# Side-chain changes in a minibinder against Cereibacter RusA

Target, the endodeoxyribonuclease RusA from Cereibacter: MTVAFPCRIELPWPPKELSPNARPHRMVLAKRKREYRADCAWLAKAACGKLNAQRAELRFTFRPPDRKGRDKDNMIASIKAGIDGLADALGVDDRRFEMDFEIGEPVKNGAVIVEVTPA

Starting design, an 87-residue minibinder: NNLSEENRREALELAERLIEVIPERYRNGKNRRRFRRMARIAERDEDAMEALQLFLDVVEEEEMDDEKFEPYYSILREMMREFEARQ

Co-folded model of the target and the binder:
């Protein structure tokens, strides 16, 4: 019932279609965005639940699926729909998120680790 | 009152919708009873209602296979047990 902070959410790596470098069909892009948003909302609800706060601090650690070089700004852009899902579940407007992003060690299939602290 | 009846109706609709959209392997009497119990929890607990709605949203959005569904469903069941235990 009481959640210890920071609470940790493990998100799936964003699908390739959400990369700003991708050029999927518009309907495919819309579907992938909705799916990723829903995944992230569910996982955030499970890990943190709704915060009793108007603001939140979020620390993102990208764990890529391989050792290929990747642009940090592109990775951030790729998870925008997921951030919307976090806002849905946490009950905090995403304009009230204070976000920090870093790159961690690769992991099979990739992951995005989010540590959430109400502010 | 009307809010209590509205919550009950909403929770039952979520339970019925879930049995229609979950993977076919899970559409059995055991899970129907589980969803009905979850609906009873949700009608009296706003956090449980939100959890049930979010679960429906992700299941409907993704056309989940069994492999993805099972861990998400396990999470739902654990959350509902915790909500039930607190009232």
């Amino acid at each position: 019932m009481t959640v210890a902070f920071p609470c940790r959410i493990e998100l799936p790596w964003p699908p390739k279609e959400l990369s700003p470098n991708a050029r999927p069909h518009r309907m495919v892009l819309a579907k992938r965005k909705r799916e990723y948003r829903a995944d992230c909302a569910w996982l955030a609800k499970a890990a943190c639940g709704k915060l009793n706060a108007q603001r939140a601090e979020l620390r993102f650690t990208f764990r890529p699926p391989d050792r290929k070089g990747r642009d940090k700004d592109n990775m951030i852009a790729s998870i925008k729909a997921g951030i919307d899902g976090l806002a849905d579940a946490l009950g905090v407007d995403d304009r009230r998120f204070e976000m920090d992003f870093e790159i961690g060690e690769p992991v099979k299939n990739g992951a995005v680790i989010v540590e959430v602290t109400p502010a | 009152n009307n809010l209590s009846e509205e919550n009950r109706r909403e929770a039952l609709e979520l339970a019925e919708r879930l049995i229609e959209v979950i993977p076919e392997r899970y559409r059995n009497g055991k899970n129907r009873r589980r969803f009905r119990r979850m609906a009873r929890i949700a009608e009296r607990d706003e956090d449980a209602m939100e959890a049930l709605q979010l679960f429906l949203d992700v299941v409907e959005e993704e056309e989940m296979d069994d492999e993805k569904f099972e861990p998400y469903y396990s999470i739902l069941r654990e959350m509902m047990r915790e909500f039930e235990a607190r009232q």

The site is a mostly helical surface around target Trp42. In the starting design, Leu54, Phe55 and Val58 of binder helix 3 and Tyr72, Ile75, Leu76 and Met79 of helix 4 surround this tryptophan. Polar contacts border the patch: binder Glu50 forms salt bridges with target Lys45 and Lys50, binder Glu61 with target Arg34, and binder Lys68 with target Asp39, which also makes a hydrogen bond with binder Tyr72.

All structures and outcomes here come from computation, not from an assay. Each variant is made from, and compared with, the best design so far, called the reference.

## Glu61Tyr + Met79Gln

With Glu61Tyr + Met79Gln in place, predicted binding is much weaker than for the starting design. Binder Glu61 lies against target Arg34 and Glu35, and Met79 against target Trp42, Lys45 and Ala46. The variant cannot be placed reliably. Losing a salt bridge or making a nonpolar contact polar could each be responsible.

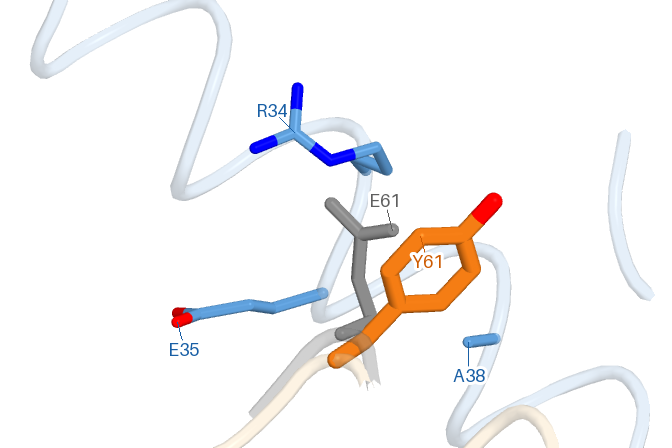
Glu61Tyr near target Arg34, Glu35 and Ala38, with the old side chain gray, the new one orange and target residues blue. The close-ups each come from a single predicted structure, whose polar contacts are dashed; a bond that most other predictions lack is treated as absent in the text.

## Ala51Val

The computed effect of Ala51Val on binding is strongly unfavorable. Ala51, on binder helix 3, only grazes target Trp42 and Lys45, and with valine no dependable binding mode emerges. The contacts do not explain why this small addition is so costly in the starting design.

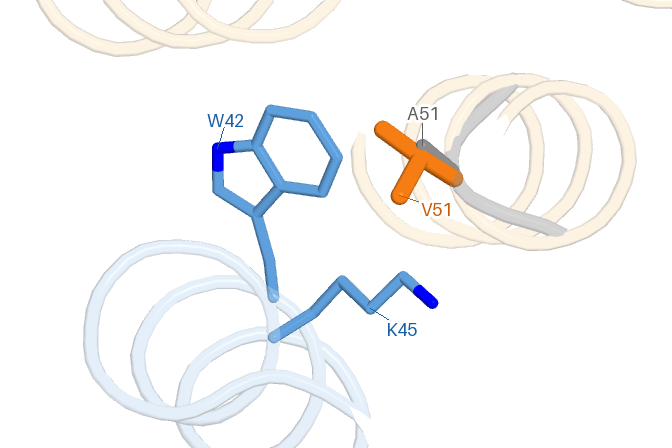
Ala51Val overlaid on the reference pose, beside target Trp42 and Lys45.

## Ala51Val + Val58Leu

For Ala51Val + Val58Leu, the predicted hold on the target is tighter. Binder Val51 now rests against target Trp42 and Lys45, which alanine hardly reaches. Leu58 retains valine's contacts with target Ala38 and Trp42, but not Asp39.

Only Val58Leu separates this variant from the preceding one, so leucine makes the difference when Val51 is present, perhaps because its longer reach seats helix 3 better. Whether Val51 itself helps is unresolved. Both changes are carried forward in the new reference.

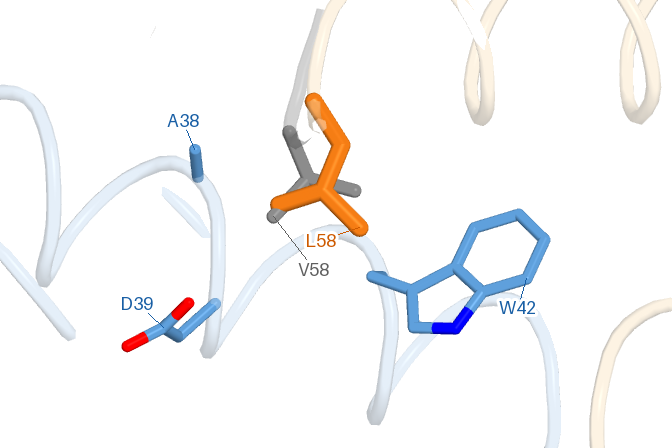
Val58Leu beside target Ala38, Asp39 and Trp42.

## Phe83Leu

Phe83Leu is predicted to weaken the interface greatly. Phe83, on binder helix 4, lies against target Met1, whereas the leucine variant finds no well-defined position. The broad aromatic face may offer methionine a surface that leucine cannot replace.

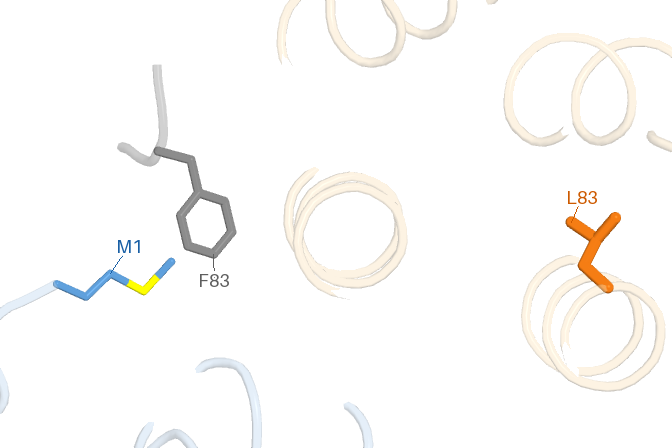
Phe83Leu overlaid on the reference pose, beside target Met1.

## Glu50Trp + Glu62Tyr

With Glu50Trp + Glu62Tyr, modelled binding is far weaker than for the reference. Binder Glu50 pairs with target Lys45 and Lys50, while Glu62, also on helix 3, touches target Glu35 and sits near the like charge of Asp39. The variant's placement is uncertain. Tryptophan cannot form the salt bridges, but either replacement of an acid by a bulky ring could account for the loss.

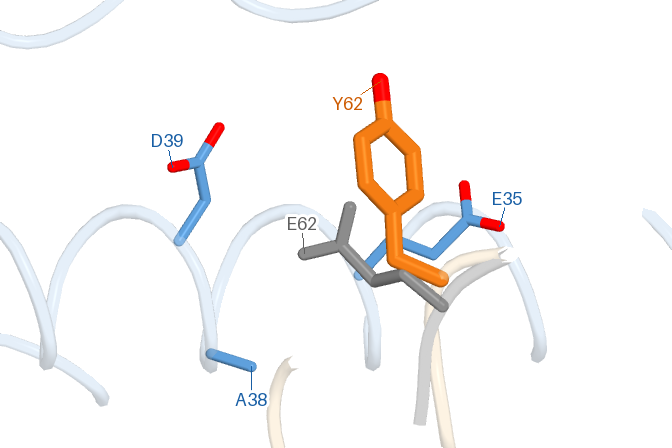
Glu62Tyr with target Glu35, Ala38 and Asp39.

## Val51Tyr

The prediction for Val51Tyr is highly unfavorable. Binder Val51 fits against target Trp42 and Lys45, and tyrosine yields no convincing complex. Its ring is probably too large for that space.

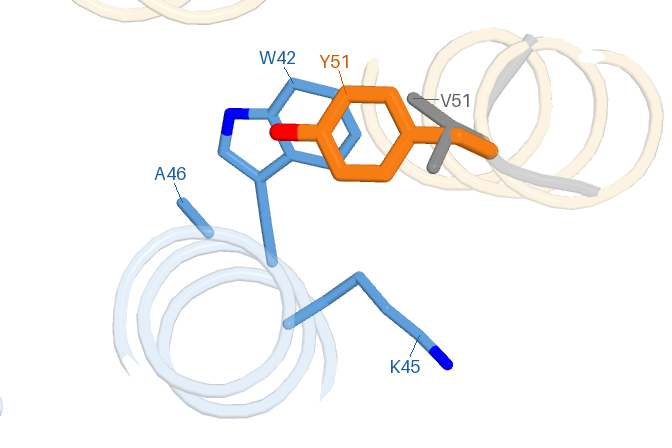
Val51Tyr overlaid on the reference pose, with target Trp42, Lys45 and Ala46.

## Tyr72Pro + Leu76Met

After Tyr72Pro + Leu76Met, the binder's expected hold is much looser. Both original residues contact target Trp42, and Tyr72 hydrogen-bonds to target Asp39. No reliable arrangement is found for the variant. Proline lacks the hydroxyl and tends to disrupt helices, making it the likelier cause, although the changes are not tested separately.

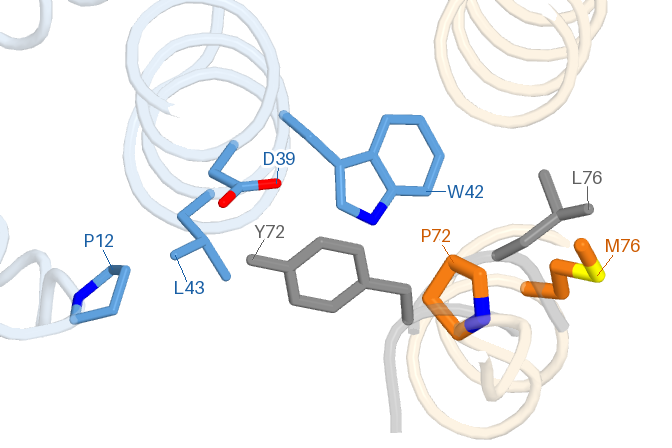
Tyr72Pro + Leu76Met overlaid on the reference pose, with target Pro12, Asp39, Trp42 and Leu43.

## Glu61Asp

Glu61Asp is predicted to leave the interface about as strong as before. Binder Glu61 lies along target Arg34 and forms a salt bridge with it, while the shorter aspartate scarcely reaches it. The bridge from binder Glu50 to target Lys50 also disappears. These peripheral ion pairs seem to contribute little, perhaps because water competes for them. The reference retains Glu61.

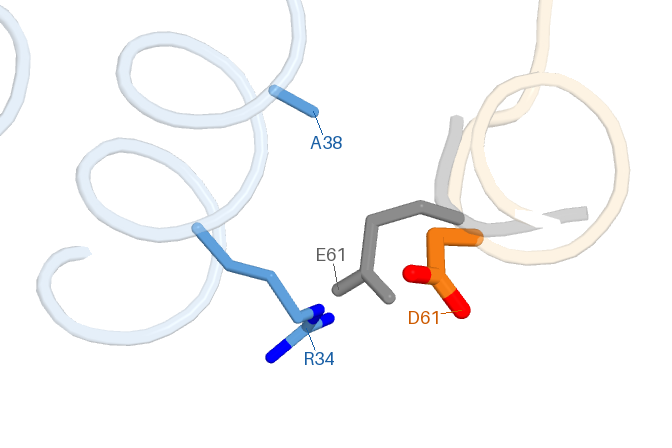
Glu61Asp with target Arg34 and Ala38.

## Phe55Ile + Met79Phe

With Phe55Ile + Met79Phe in place, computed binding is much weaker. In the reference, binder Phe55 contacts target Trp42, and Met79 contacts target Met1, Lys45 and Ala46. The variant has no trustworthy pose. Isoleucine removes an aromatic partner of the tryptophan, and phenylalanine puts a rigid ring in place of a flexible chain; either could spoil the fit.

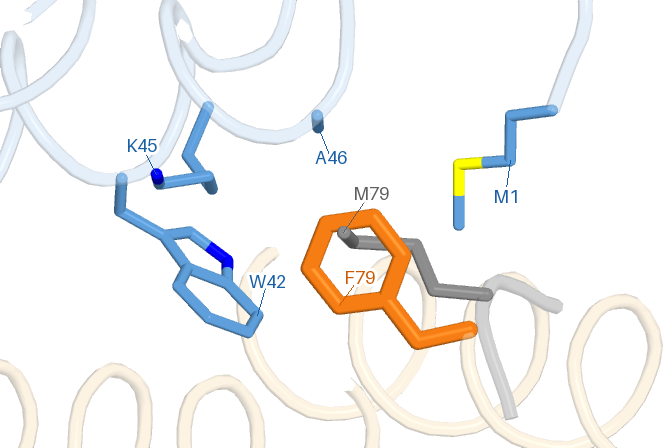
Met79Phe overlaid on the reference pose, with target Met1, Trp42, Lys45 and Ala46.

## Leu58Ile

The modelled effect of Leu58Ile is strongly unfavorable. Binder Leu58 sits against target Ala38 and Trp42, but with isoleucine the binder cannot be positioned with confidence. Since the two residues are isomers, shape is the likely issue: isoleucine branches next to the backbone, as does the valine that fares poorly here alongside Val51.

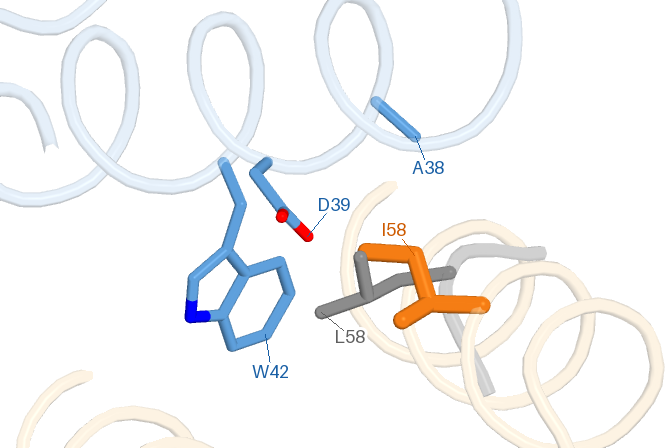
Leu58Ile with target Ala38, Asp39 and Trp42.

## Glu62Asn

For Glu62Asn, the predicted hold is far looser. Binder Glu62 touches target Glu35 and lies near Asp39, so removing its charge might seem helpful. Instead, Asn62 makes no consistent contact and the binder adopts a different pose. The contacts offer no clear explanation, although asparagine's lower helix propensity may contribute.

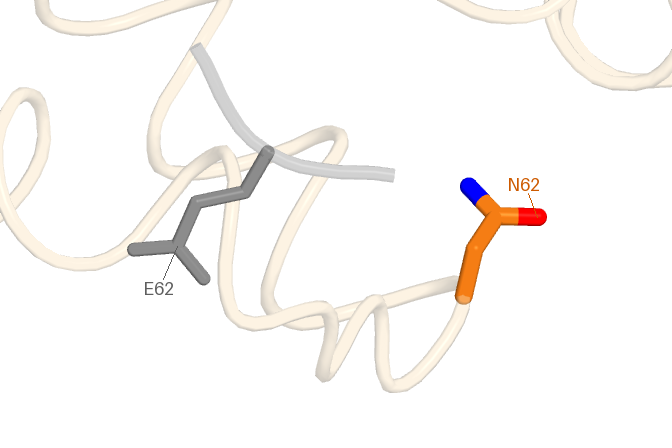
Glu62Asn with the reference binder overlaid on the variant's pose and no target residue close enough to draw.

## Phe55Leu

Phe55Leu is computed to weaken the interface severely. Binder Phe55 leans on target Trp42, and leucine leaves the binding mode unresolved. Hydrophobicity alone appears insufficient here, and the size or flatness of the ring probably matters.

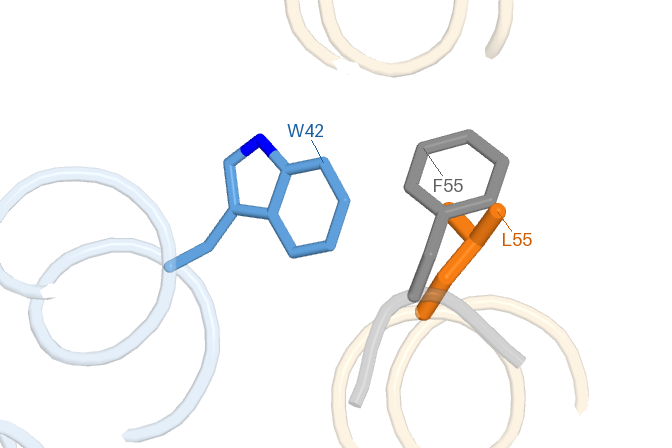
Phe55Leu beside target Trp42.

## Leu58Met + Tyr72Trp

With Leu58Met + Tyr72Trp, predicted binding falls far below that of the reference. Binder Met58 contacts target Ala38 and Trp42, as leucine does. Trp72 still touches target Asp39 and Trp42 and adds Leu43, but lacks tyrosine's hydrogen bond to Asp39. Binder Glu50 also loses its bridge to target Lys50. The missing hydrogen bond is a plausible cause, though a cost from methionine cannot be excluded.

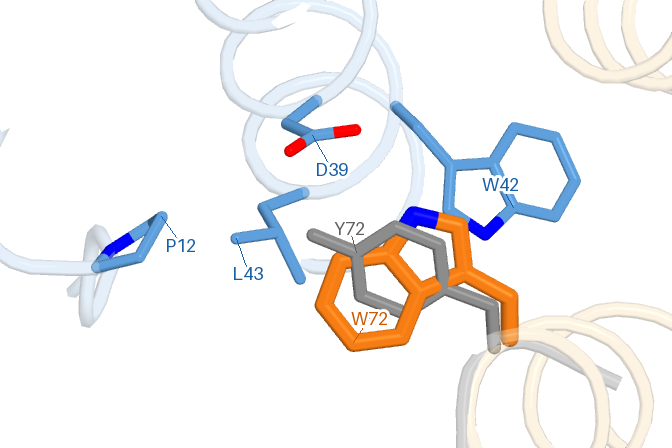
Tyr72Trp with target Pro12, Asp39, Trp42 and Leu43.

## Leu54Phe

The predicted effect of Leu54Phe on binding is favorable. Leu54, on binder helix 3, contacts target Trp42 and Lys45. Phenylalanine keeps both and extends to target Ala41, Asp88 and Ala89, apparently filling space that leucine leaves open.

Other contacts adjust. Binder Tyr72 gains hydrogen bonds to the backbone of target Ala38 and Asp39, and binder Glu62 meets Ala38. Binder Glu61 loses its packing and salt bridge with target Arg34, and binder Glu50 its bridge to target Lys50. The closer fit seems to outweigh those ion pairs, and Phe54 joins Val51 and Leu58 in the reference.

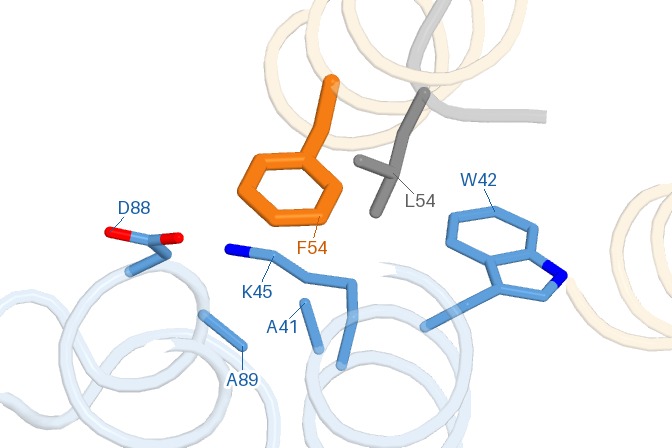
Leu54Phe with target Ala41, Trp42, Lys45, Asp88 and Ala89.

## Leu58Val

After Leu58Val, the modelled hold is much looser. Binder Leu58 reaches target Ala38 and Trp42, whereas the restored valine only brushes Ala38. Binder Met79 also loses contact with target Met1 and Lys45, suggesting that position 58 influences how both helices sit on the target.

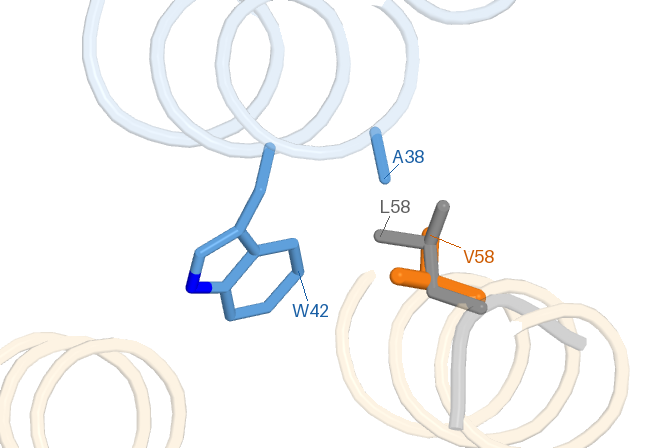
Leu58Val beside target Ala38 and Trp42.

## Leu58Val + Met79Phe

Leu58Val + Met79Phe is predicted to weaken the interface sharply. It replaces the binder leucine on target Ala38 and Trp42 and the methionine spanning target Met1, Trp42, Lys45 and Ala46, and no credible pose results. Leu58Val is already costly alone, so the result shows only that Phe79 does not compensate.

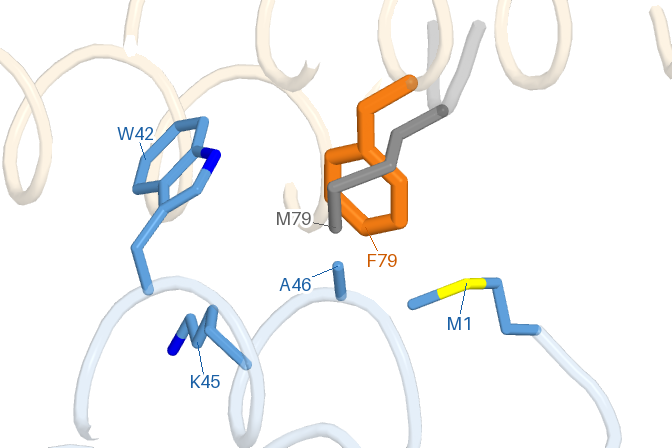
Met79Phe with target Met1, Trp42, Lys45 and Ala46.

## Glu62Tyr

With Glu62Tyr in place, expected binding is far weaker. In the current reference, binder Glu62 rests against target Arg34 and Ala38. Tyrosine finds no lasting contact and the pose shifts: binder Tyr72 loses its hydrogen bond to the target Ala38 backbone, and binder Met79 and Phe83 leave target Met1. The ring may not be accommodated where glutamate sits.

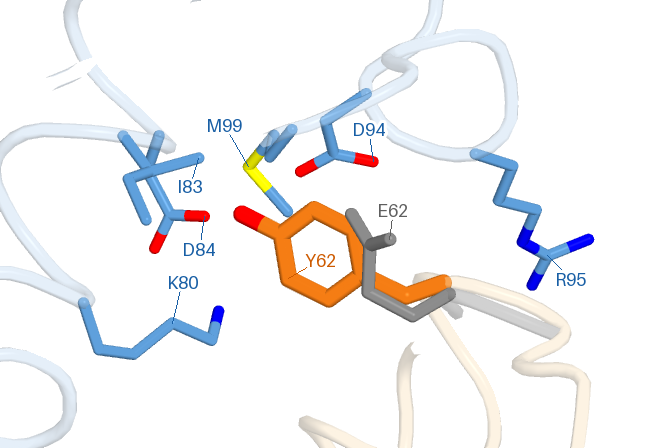
Glu62Tyr with the reference binder overlaid on the variant's pose, showing target Lys80, Ile83, Asp84, Asp94, Arg95 and Met99.

## Glu62Tyr + Tyr72Val

The computed outcome of Glu62Tyr + Tyr72Val is strongly unfavorable. Besides replacing binder Glu62 at target Arg34 and Ala38, it removes the Tyr72 side chain, which lies on target Trp42 and hydrogen-bonds to Ala38 and Asp39. The complex is poorly defined. Valine's side chain cannot make those bonds, but its share of the loss is unknown because Glu62Tyr is damaging alone.

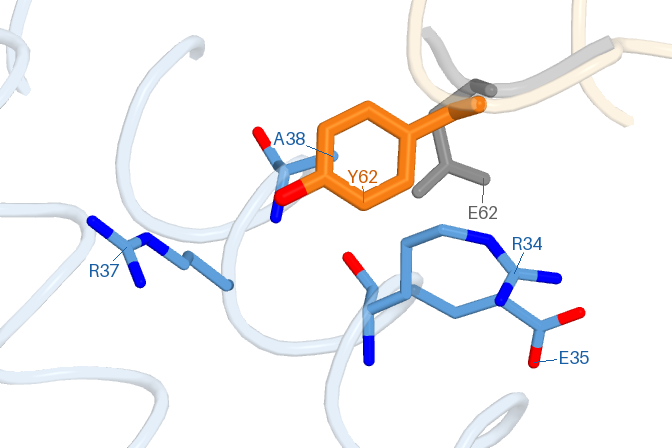
Glu62Tyr overlaid on the reference pose, with target Arg34, Glu35, Arg37 and Ala38.

## Glu61Ala

For Glu61Ala, the predicted hold is tighter. With Phe54 present, binder Glu61 only skims target Arg34, and alanine makes no persistent contact, so the contacts do not explain the gain. Alanine may stabilize helix 3 or ease repulsion within an acidic stretch of the binder. The change is carried forward.

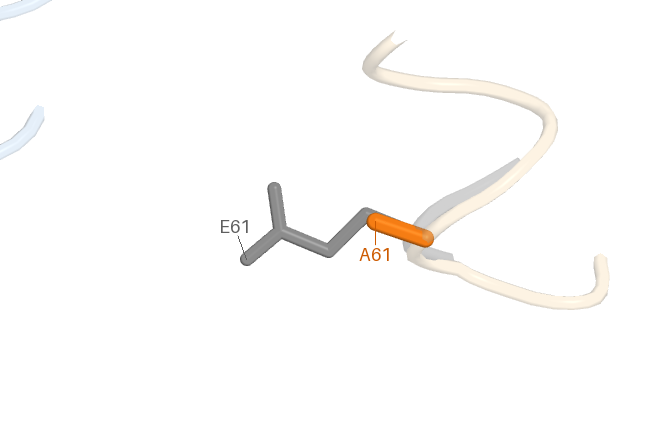
Glu61Ala, with no target residue close enough to draw.

## The resulting design and what the target favors

The best design carries Ala51Val + Leu54Phe + Val58Leu + Glu61Ala. Its interface is confidently modelled, and its predicted binding is far better than that of the starting design.

Final sequence: NNLSEENRREALELAERLIEVIPERYRNGKNRRRFRRMARIAERDEDAMEVLQFFLDLVEAEEMDDEKFEPYYSILREMMREFEARQ

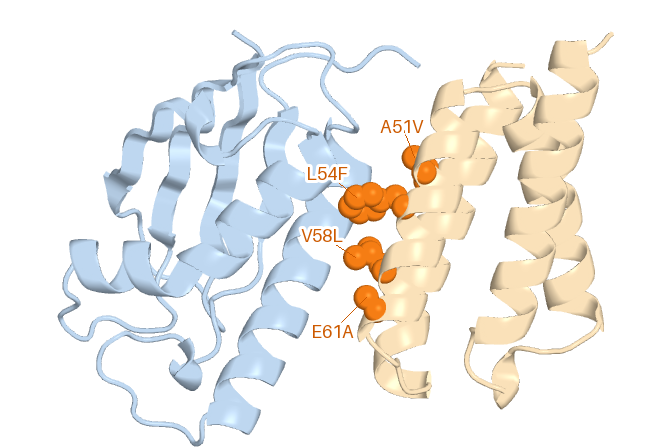
The whole final complex, with the target pale blue, the binder pale orange and side chains that differ from the start as orange spheres.

The predictions favor a closely fitted hydrophobic enclosure of target Trp42, built from binder Val51, Phe54, Phe55 and Leu58 on helix 3 and Tyr72, Ile75, Leu76 and Met79 on helix 4. Single changes support phenylalanine over leucine at 54, where it reaches target Ala41, Asp88 and Ala89, at 55, against the tryptophan, and at 83, against target Met1. Position 58 favors leucine, and valine at 51 fares well only in its company.

Around this core, the favored design keeps binder Tyr72 hydrogen-bonded to target Ala38 and Asp39, binder Lys68 paired with Asp39, and binder Glu50 paired with target Lys45. Support for these residues, as for Ile75, Leu76 and Met79, comes from contacts or combined changes only. Binder position 62 prefers glutamate to asparagine or tyrosine, while position 61 needs no target contact and, with Phe54 present, does better as alanine.

The predictions argue against a large ring at binder position 51, β-branched residues at 58, and leucine in place of the rings at 55 or 83. Replacing Tyr72 also looks risky, since every variant lacking it fares much worse. Near target Trp42, side-chain shape appears to matter so much that even a conservative hydrophobic swap can carry a large predicted cost.